# Editing an antibody Fv against a ribosomal subunit interface protein

Target, the ribosomal subunit interface protein from Echinimonadaceae: MNIEITCKTMPVTPSIREHISYAFSKLERLDVQLINPRVVIEKDGNDIMVEARILTPGNEIFAKANHENFQTATNRLVDKLKQQVIRHRGKQTTARTQAA

Starting antibody Fv: VH: EVKLEESGGGLVQPGGSMKLSCAASGFTVGDQSMDWVRQSPEKGLEWVAEIDLDGDGIAIHYAESVKGRFTVSRDDSKSSVYLQMNSLRAEDTGIYYCSGFPPGYWGQGTLVTVSA VL: QVVLTQSPGIMSASPGEKVTITCSASSSVNAIYWFQQKPGTSPKLWIYSTSNLVSGVPARFRGSGSGTSYSLTISRMEAEDAATYYCQQSGINSITFGGGTKLEIK

Structure prediction before any mutation:
């Protein structure tokens, strides 16, 4: 997945790019076309804010997350995007597993 | 530096129970997805269970072969994940690994042998 | 459930040879993950999202493919590349592994 990453307040290091690419790879299992993913990273006080916009067929998904830890903020962002895709598709969480 | 360490394996009779532990250091387990994977010569690598972040809480998923018999849990204060295995069968024999986030981290494994 | 079939099951290669290992899926998947395992050790993630090398993996490794057909390629075999390689897919309904390819050095 090719992701456009912009960082307003810090350089985009290879480590940052690798972490974002790895975290977003989880969206690949959702069987939906993800078009032009764009991620913005910004320092917001003591927090790091991450936001993403992704086009899907007939829709656009957008999420933000804040946390003092970059990895945690990124993981929360990906989870929010994942939930939007699942809700939009009439989600099937199912024959493989169940929560207790 | 991320480190995972599985423990609790051993010999058990069919129908028995066993609890595996996975202790994590170098990251917080509550912020990441964690998986149990087992390996045997006969079946190779086989995913067992996942405990993952969800927007509304903890998401837990099981392989069909273990559903209803195995329970995964975590204790964030101890940086640990657990696998409670009940009603064990010979087919459950194997080396059990935990894997964390990033998914490139695996423990050394703990051997579970289910034999009469 | 998506079934992953790896080919070959076992192979040998001399130092410097090009090696190709394949992973075929019973239905289309979005991505394949590759793991390397050496005897007495746990599996290590080697390639993620089909084509991305994990940090520290030598540049002679390459992942490629789409749909139902994926491969791991070593441009020039080295002795330390002898290992078993597994492919994996993750989908909404299943997480599955291939049966493995044992790569030996001649």
């Amino acid at each position: 997945m090719n992701i456009e990453i912009t960082c307003k307040t810090m350089p985009v290091t290879p480590s940052i790019r690798e972490h974002i690419s790895y975290a977003f790879s989880k969206l690949e299992r959702l069987d939906v076309q993800l078009i032009n993913p764009r991620v913005v990273i910004e320092k917001d006080g003591n927090d790091i804010m991450v936001e993403a916009r992704i086009l899907t067929p007939g829709n656009e998904i957008f999420a933000k997350a804040n946390h003092e830890n970059f990895q945690t903020a990124t993981n929360r962002l990906v989870d929010k995007l994942k939930q939007q895709v699942i809700r939009h598709r009439g989600k099937q969480t199912t024959a493989r597993t169940q929560a207790a | 530096e991320v480190k995972l360490e599985e423990s609790g394996g051993g010999l058990v009779q069919p129908g028995g129970s066993m609890k595996l532990s996975c202790a994590a250091s170098g990251f917080t387990v509550g912020d990441q997805s964690m998986d149990w994977v087992r390996q045997s010569p006969e079946k190779g690598l086989e995913w067992v269970a996942e405990i993952d972040l969800d927007g509304d809480g903890i998401a837990i998923h099981y392989a069909e072969s273990v559903k209803g018999r195995f329970t995964v849990s975590r204790d964030d204060s101890k940086s640990s994940v657990y696998l409670q295995m009940n009603s064990l069968r010979a087919e459950d024999t194997g080396i059990y690994y935990c894997s964390g986030f990033p998914p490139g981290y695996w423990g050394q494994g703990t051997l579970v042998t289910v034999s009469a | 459930q998506v079934v992953l079939t790896q080919s070959p099951g076992i192979m040998s290669a001399s130092p410097g040879e090009k090696v190709t290992i394949t992973c075929s899926a019973s239905s289309s998947v979005n991505a394949i993950y590759w793991f390397q395992q050496k005897p007495g050790t746990s599996p290590k993630l080697w390639i993620y999202s089909t084509s991305n090398l994990v940090s520290g993996v030598p540049a002679r490794f390459r992942g490629s493919g789409s749909g139902t057909s994926y491969s791991l390629t070593i441009s020039r075999m080295e002795a330390e590349d002898a290992a078993t390689y597994y492919c994996q897919q993750s989908g909404i309904n299943s997480i599955t592994f291939g049966g493995g390819t044992k790569l030996e050095i001649k």

The site was mostly helical, spanning target residues from Glu18 to Asp31 and from Thr72 to Gln83, and was rich in charged and polar side chains. Binder residues carry the prefix H: (heavy chain) or L: (light chain), while target residues have none. Numbering is sequential along each chain.

All structures and binding outcomes were computed with a model, not measured. Each variant was built on, and compared with, the best design so far, called the baseline. The first baseline was the starting Fv, which could not be placed reliably on the target.

## Variant 1: H:E50Q

Carrying H:E50Q, the binder was predicted to bind less well than the baseline. The edit removed a negative charge from CDR-H2 while nearly preserving side-chain shape. Neither design had a dependable pose to explain the loss, and H:Glu50 stayed.

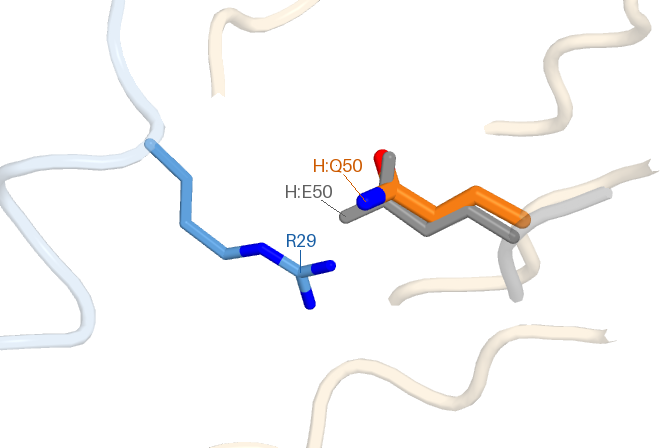
H:E50Q near target Arg29, with the old binder laid onto the new pose, the old side chain gray, the new one orange and the target blue. Each close-up shows one of several predicted models, with close polar atoms joined by dashes; some don't hold up in repeat predictions, and the text doesn't count them.

## Variant 2: L:S49D

The L:S49D variant's modelled grip was looser than before. A small CDR-L2 hydroxyl had become a carboxylate, but the pose remained too uncertain to assign contacts. The edit was dropped.

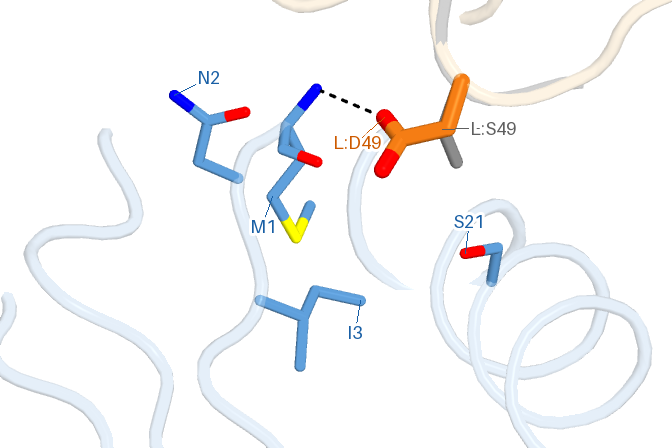
L:S49D with target Met1, Asn2, Ile3 and Ser21, the old binder overlaid on the new pose.

## Variant 3: L:S49T

In silico, L:S49T was expected to lower affinity. Threonine kept the hydroxyl and added a methyl branch, so the position may have been sensitive to bulk, although no reliable contacts confirmed this. Serine was retained.

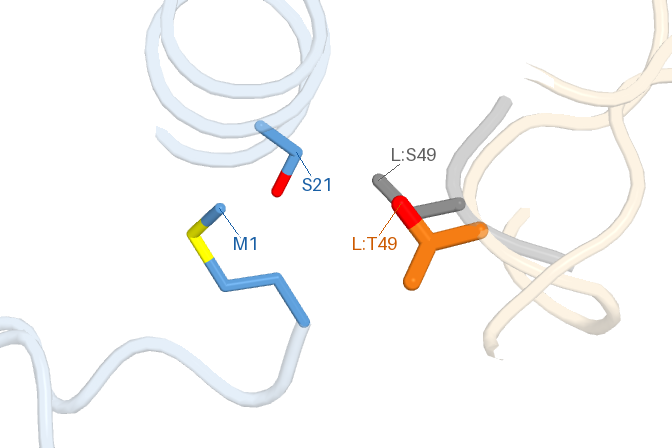
L:S49T with target Met1 and Ser21, the old binder overlaid on the new pose.

## Variant 4: H:G55Y + L:S49R

With H:G55Y + L:S49R, predicted binding was impaired relative to the baseline. An aromatic ring replaced a flexible CDR-H2 glycine, and a long cationic side chain entered CDR-L2. Their effects could not be separated, the pose was still unsettled, and both were discarded.

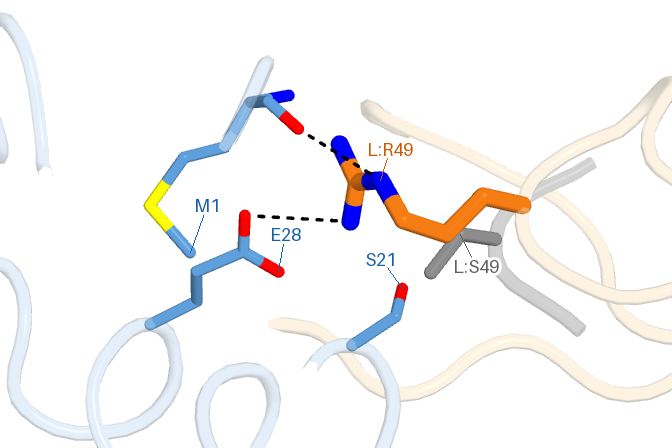
L:S49R with target Met1, Ser21 and Glu28, the old binder overlaid on the new pose.

## Variant 5: H:F101K

The H:F101K variant's computed hold on the target was weaker than before. CDR-H3 had traded a hydrophobic ring for a flexible, charged chain, which is generally costlier to bury. Without a trustworthy pose, that explanation was conjecture. H:Phe101 stayed.

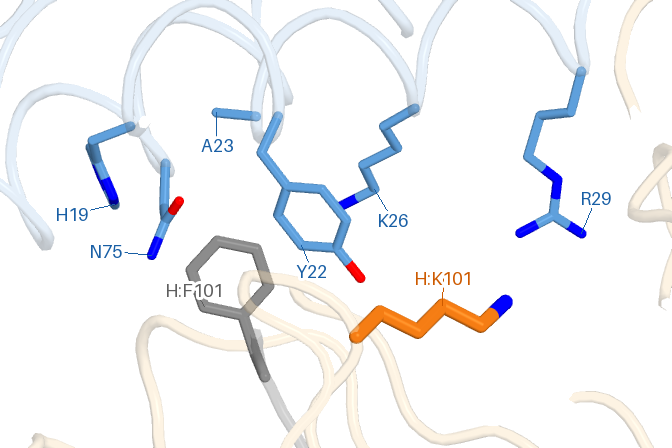
H:F101K with target His19, Tyr22, Ala23, Lys26, Arg29 and Asn75.

## Variant 6: L:S49Y

L:S49Y was predicted to reduce affinity and was set aside. No contacts could be trusted, but acidic, branched and aromatic replacements had each now fared worse than serine, suggesting a preference for a small side chain.

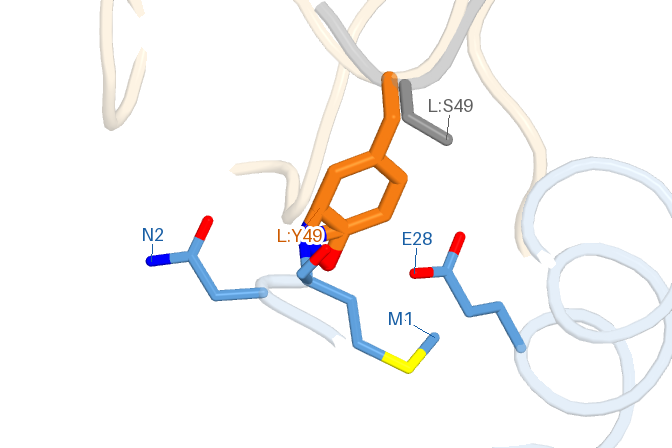
L:S49Y with target Met1, Asn2 and Glu28, the old binder overlaid on the new pose.

## Variant 7: L:N30D

Carrying L:N30D, the binder fell below the baseline in modelled binding. This CDR-L1 edit replaced an amide, which can donate hydrogen bonds, with a carboxylate, which cannot. The uncertain placement left the cause open, and the edit was rejected.

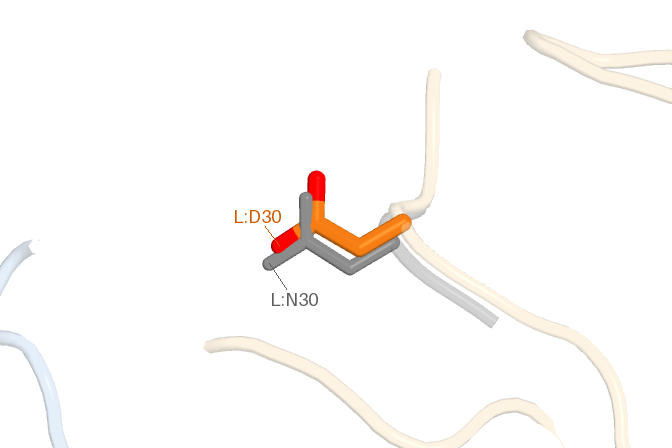
L:N30D, the old binder overlaid on the new pose, with no target residue close enough to draw.

## Variant 8: L:N30G

The L:N30G variant's predicted grip was looser than the baseline's. Glycine removed the side chain and freed the backbone. Both edits here had sacrificed the amide, hinting that it was useful, though contacts were again unresolved. L:Asn30 was kept.

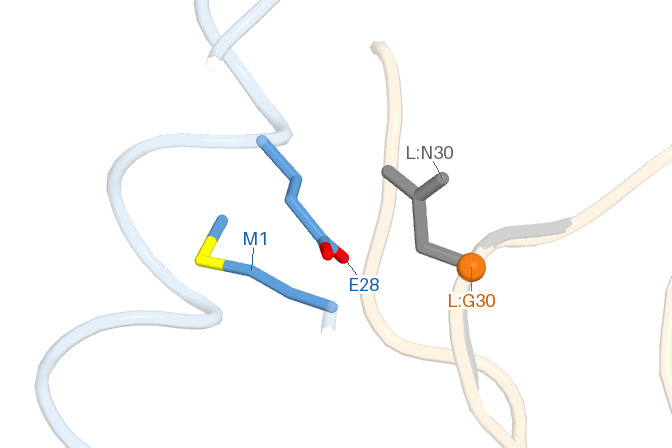
L:N30G with target Met1 and Glu28, the old binder overlaid on the new pose.

## Variant 9: L:Y48S

In silico, L:Y48S was expected to weaken affinity. It stripped a broad aromatic surface from the framework just before CDR-L2. No dependable pose showed what that ring had touched, and the tyrosine remained.

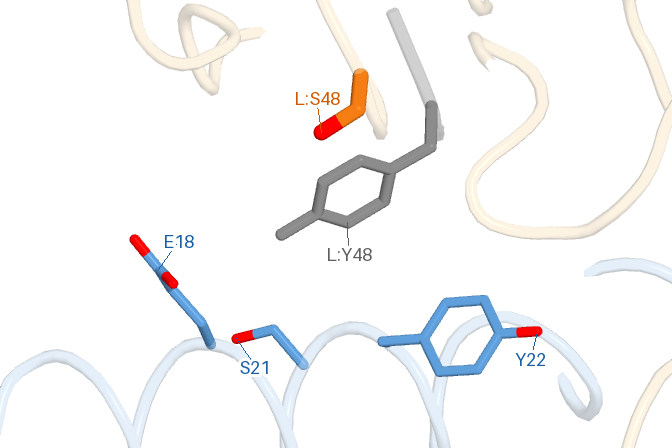
L:Y48S with target Glu18, Ser21 and Tyr22.

## Variant 10: H:G104Y

With H:G104Y, predicted binding improved over the baseline. The complex now had a credible pose, in which the new CDR-H3 tyrosine rested against target Tyr22. Glycine had offered no side chain, so the added aromatic surface plausibly helped anchor the loop. This variant became the baseline.

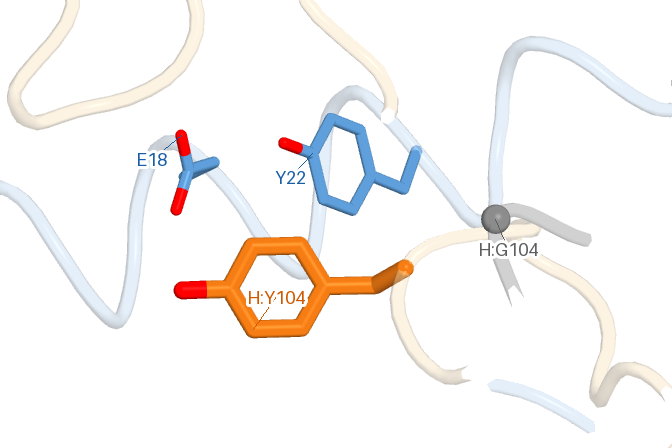
H:G104Y with target Glu18 and Tyr22.

## Variant 11: H:P102Q

The H:P102Q variant's modelled grip was looser than before. In CDR-H3, H:Pro102 had lain against target Tyr22; with glutamine there, the binder could no longer be placed reliably. In this baseline, the pose may have depended on that proline contact. The edit was not kept.

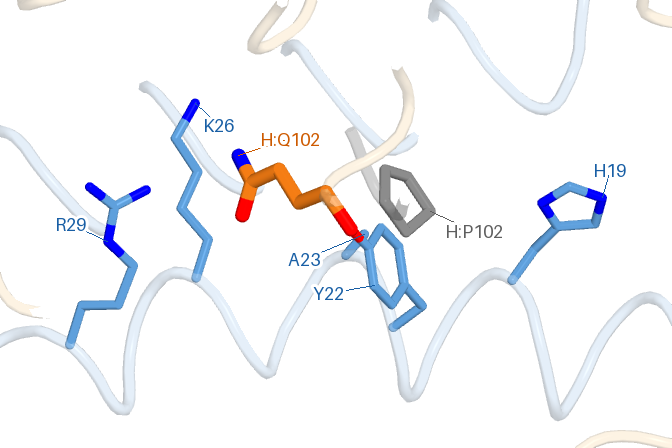
H:P102Q with target His19, Tyr22, Ala23, Lys26 and Arg29.

## Variant 12: L:S49D

On the baseline containing H:Tyr104, L:S49D was predicted to lower affinity sharply. L:Ser49 had formed a hydrogen bond to target Glu28, whereas the aspartate variant lost its defined pose.

Aspartate could not donate that bond and would probably repel Glu28. Charge alone could not explain the earlier threonine and tyrosine results, so the position seemed to suit a donor that was both small and neutral. Serine stayed.

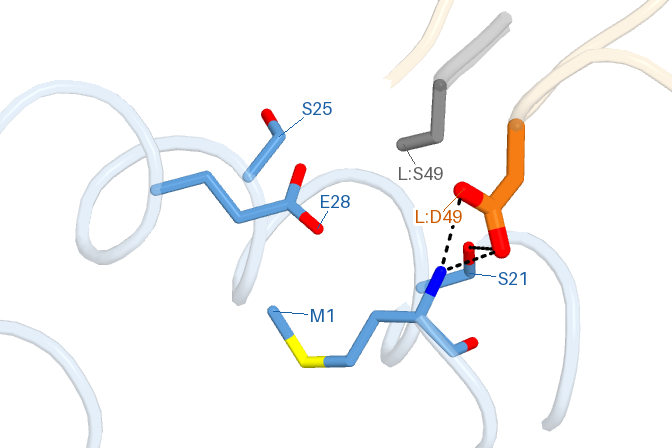
L:S49D with target Met1, Ser21, Ser25 and Glu28.

## Variant 13: H:P103L

Carrying H:P103L, the binder was greatly improved in computed binding. H:Pro103, in CDR-H3, had made no persistent target contact, and leucine only grazed target Tyr22.

The pose shifted, however. H:Pro102 exchanged its packing against Tyr22 for a backbone hydrogen bond to it, H:Tyr104 gained a hydrogen bond to Glu18, and L:Tyr33 settled against Tyr22. Because proline restricts the backbone, the benefit probably came from letting the loop rearrange more than from leucine's own contact. This variant became the baseline.

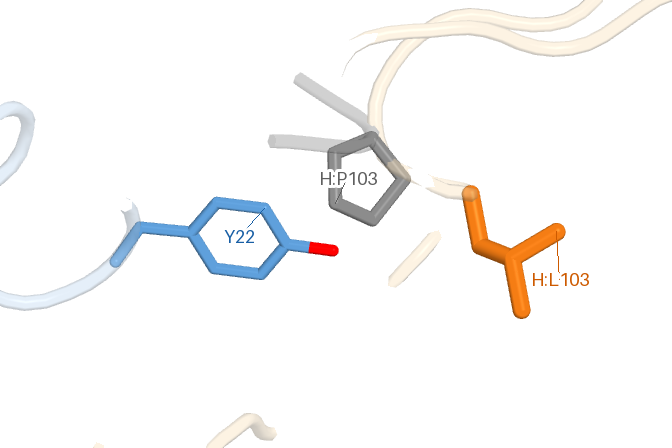
H:P103L with target Tyr22.

## Variant 14: L:G91S

The L:G91S variant's predicted grip was about as tight as before. Glycine and serine both hydrogen-bonded to target Arg29 through the CDR-L3 backbone, which may be why the side chain mattered little. L:Ile92 gained a backbone hydrogen bond to Arg29 without evident benefit, and the baseline was retained.

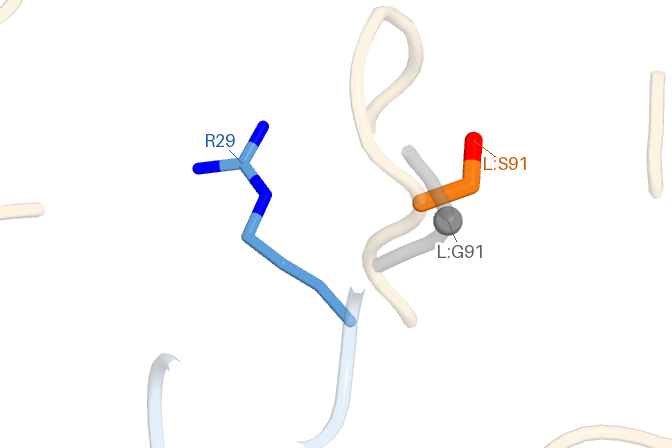
L:G91S with target Arg29.

## Variant 15: H:L53I + H:P102Q

In silico, H:L53I + H:P102Q was expected to raise affinity. In CDR-H2, isoleucine preserved leucine's packing against target Asp79 but lost a backbone hydrogen bond to Lys82. H:Gln102 kept proline's backbone hydrogen bond to Tyr22 and its contact with Lys26. It also packed against Tyr22 and hydrogen-bonded to Ser25 and the Tyr22 backbone, using an amide that proline lacked.

Elsewhere, L:Asn30 gained a hydrogen bond to the Leu30 backbone and L:Ala31 met Glu28, while H:Asp54 came close to the like-charged Asp79.

H:P102Q alone had been unfavorable while H:Pro103 was present. The rearranged loop may now have accommodated glutamine, but H:L53I was never tested alone, so neither edit could take the credit. Both were kept.

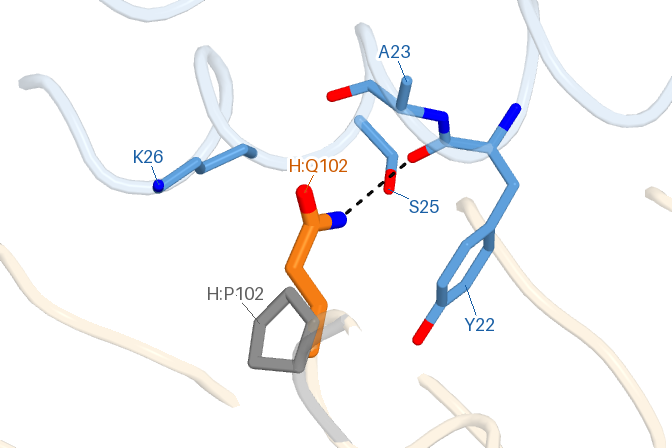
H:P102Q with target Tyr22, Ala23, Ser25 and Lys26.

## The resulting design: H:L53I + H:P102Q + H:P103L + H:G104Y

Variant 15 was the best overall, with a confidently modelled interface and far better predicted binding than the starting Fv.

Final sequence: VH: EVKLEESGGGLVQPGGSMKLSCAASGFTVGDQSMDWVRQSPEKGLEWVAEIDIDGDGIAIHYAESVKGRFTVSRDDSKSSVYLQMNSLRAEDTGIYYCSGFQLYYWGQGTLVTVSA VL: QVVLTQSPGIMSASPGEKVTITCSASSSVNAIYWFQQKPGTSPKLWIYSTSNLVSGVPARFRGSGSGTSYSLTISRMEAEDAATYYCQQSGINSITFGGGTKLEIK

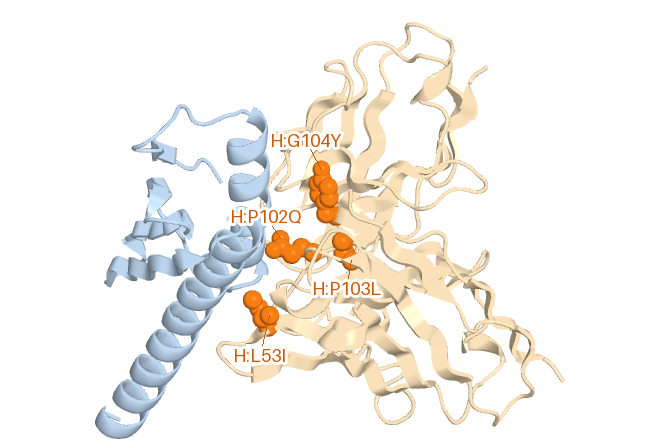
The whole final complex, with the target pale blue, the binder pale orange and side chains that differ from the start as orange spheres.

## What this target wanted

The predictions favored an aromatic and hydrophobic enclosure for target Tyr22, built from H:Phe101, H:Tyr104, L:Tyr33, L:Leu45 and L:Tyr48. They preferred leucine to proline at H:103, apparently for loop shape. Glutamine at H:102 was favored only alongside H:Leu103 and H:Ile53.

Around that center, they favored complementary polar groups. Acidic H:Asp31, H:Glu50 and H:Asp52 formed salt bridges with Arg76, Arg29 and Lys26, respectively. The hydroxyls of L:Ser49 and L:Tyr33 bonded to Glu28, the L:Asn30 amide reached the target backbone, and the CDR-L3 backbone held Arg29.

The predictions argued against neutralizing H:Glu50, giving up the L:Asn30 amide, or swapping the rings of H:Phe101 and L:Tyr48 for charged or small polar groups. They also disfavored enlarging L:Ser49, and most strongly making it acidic beside target Glu28.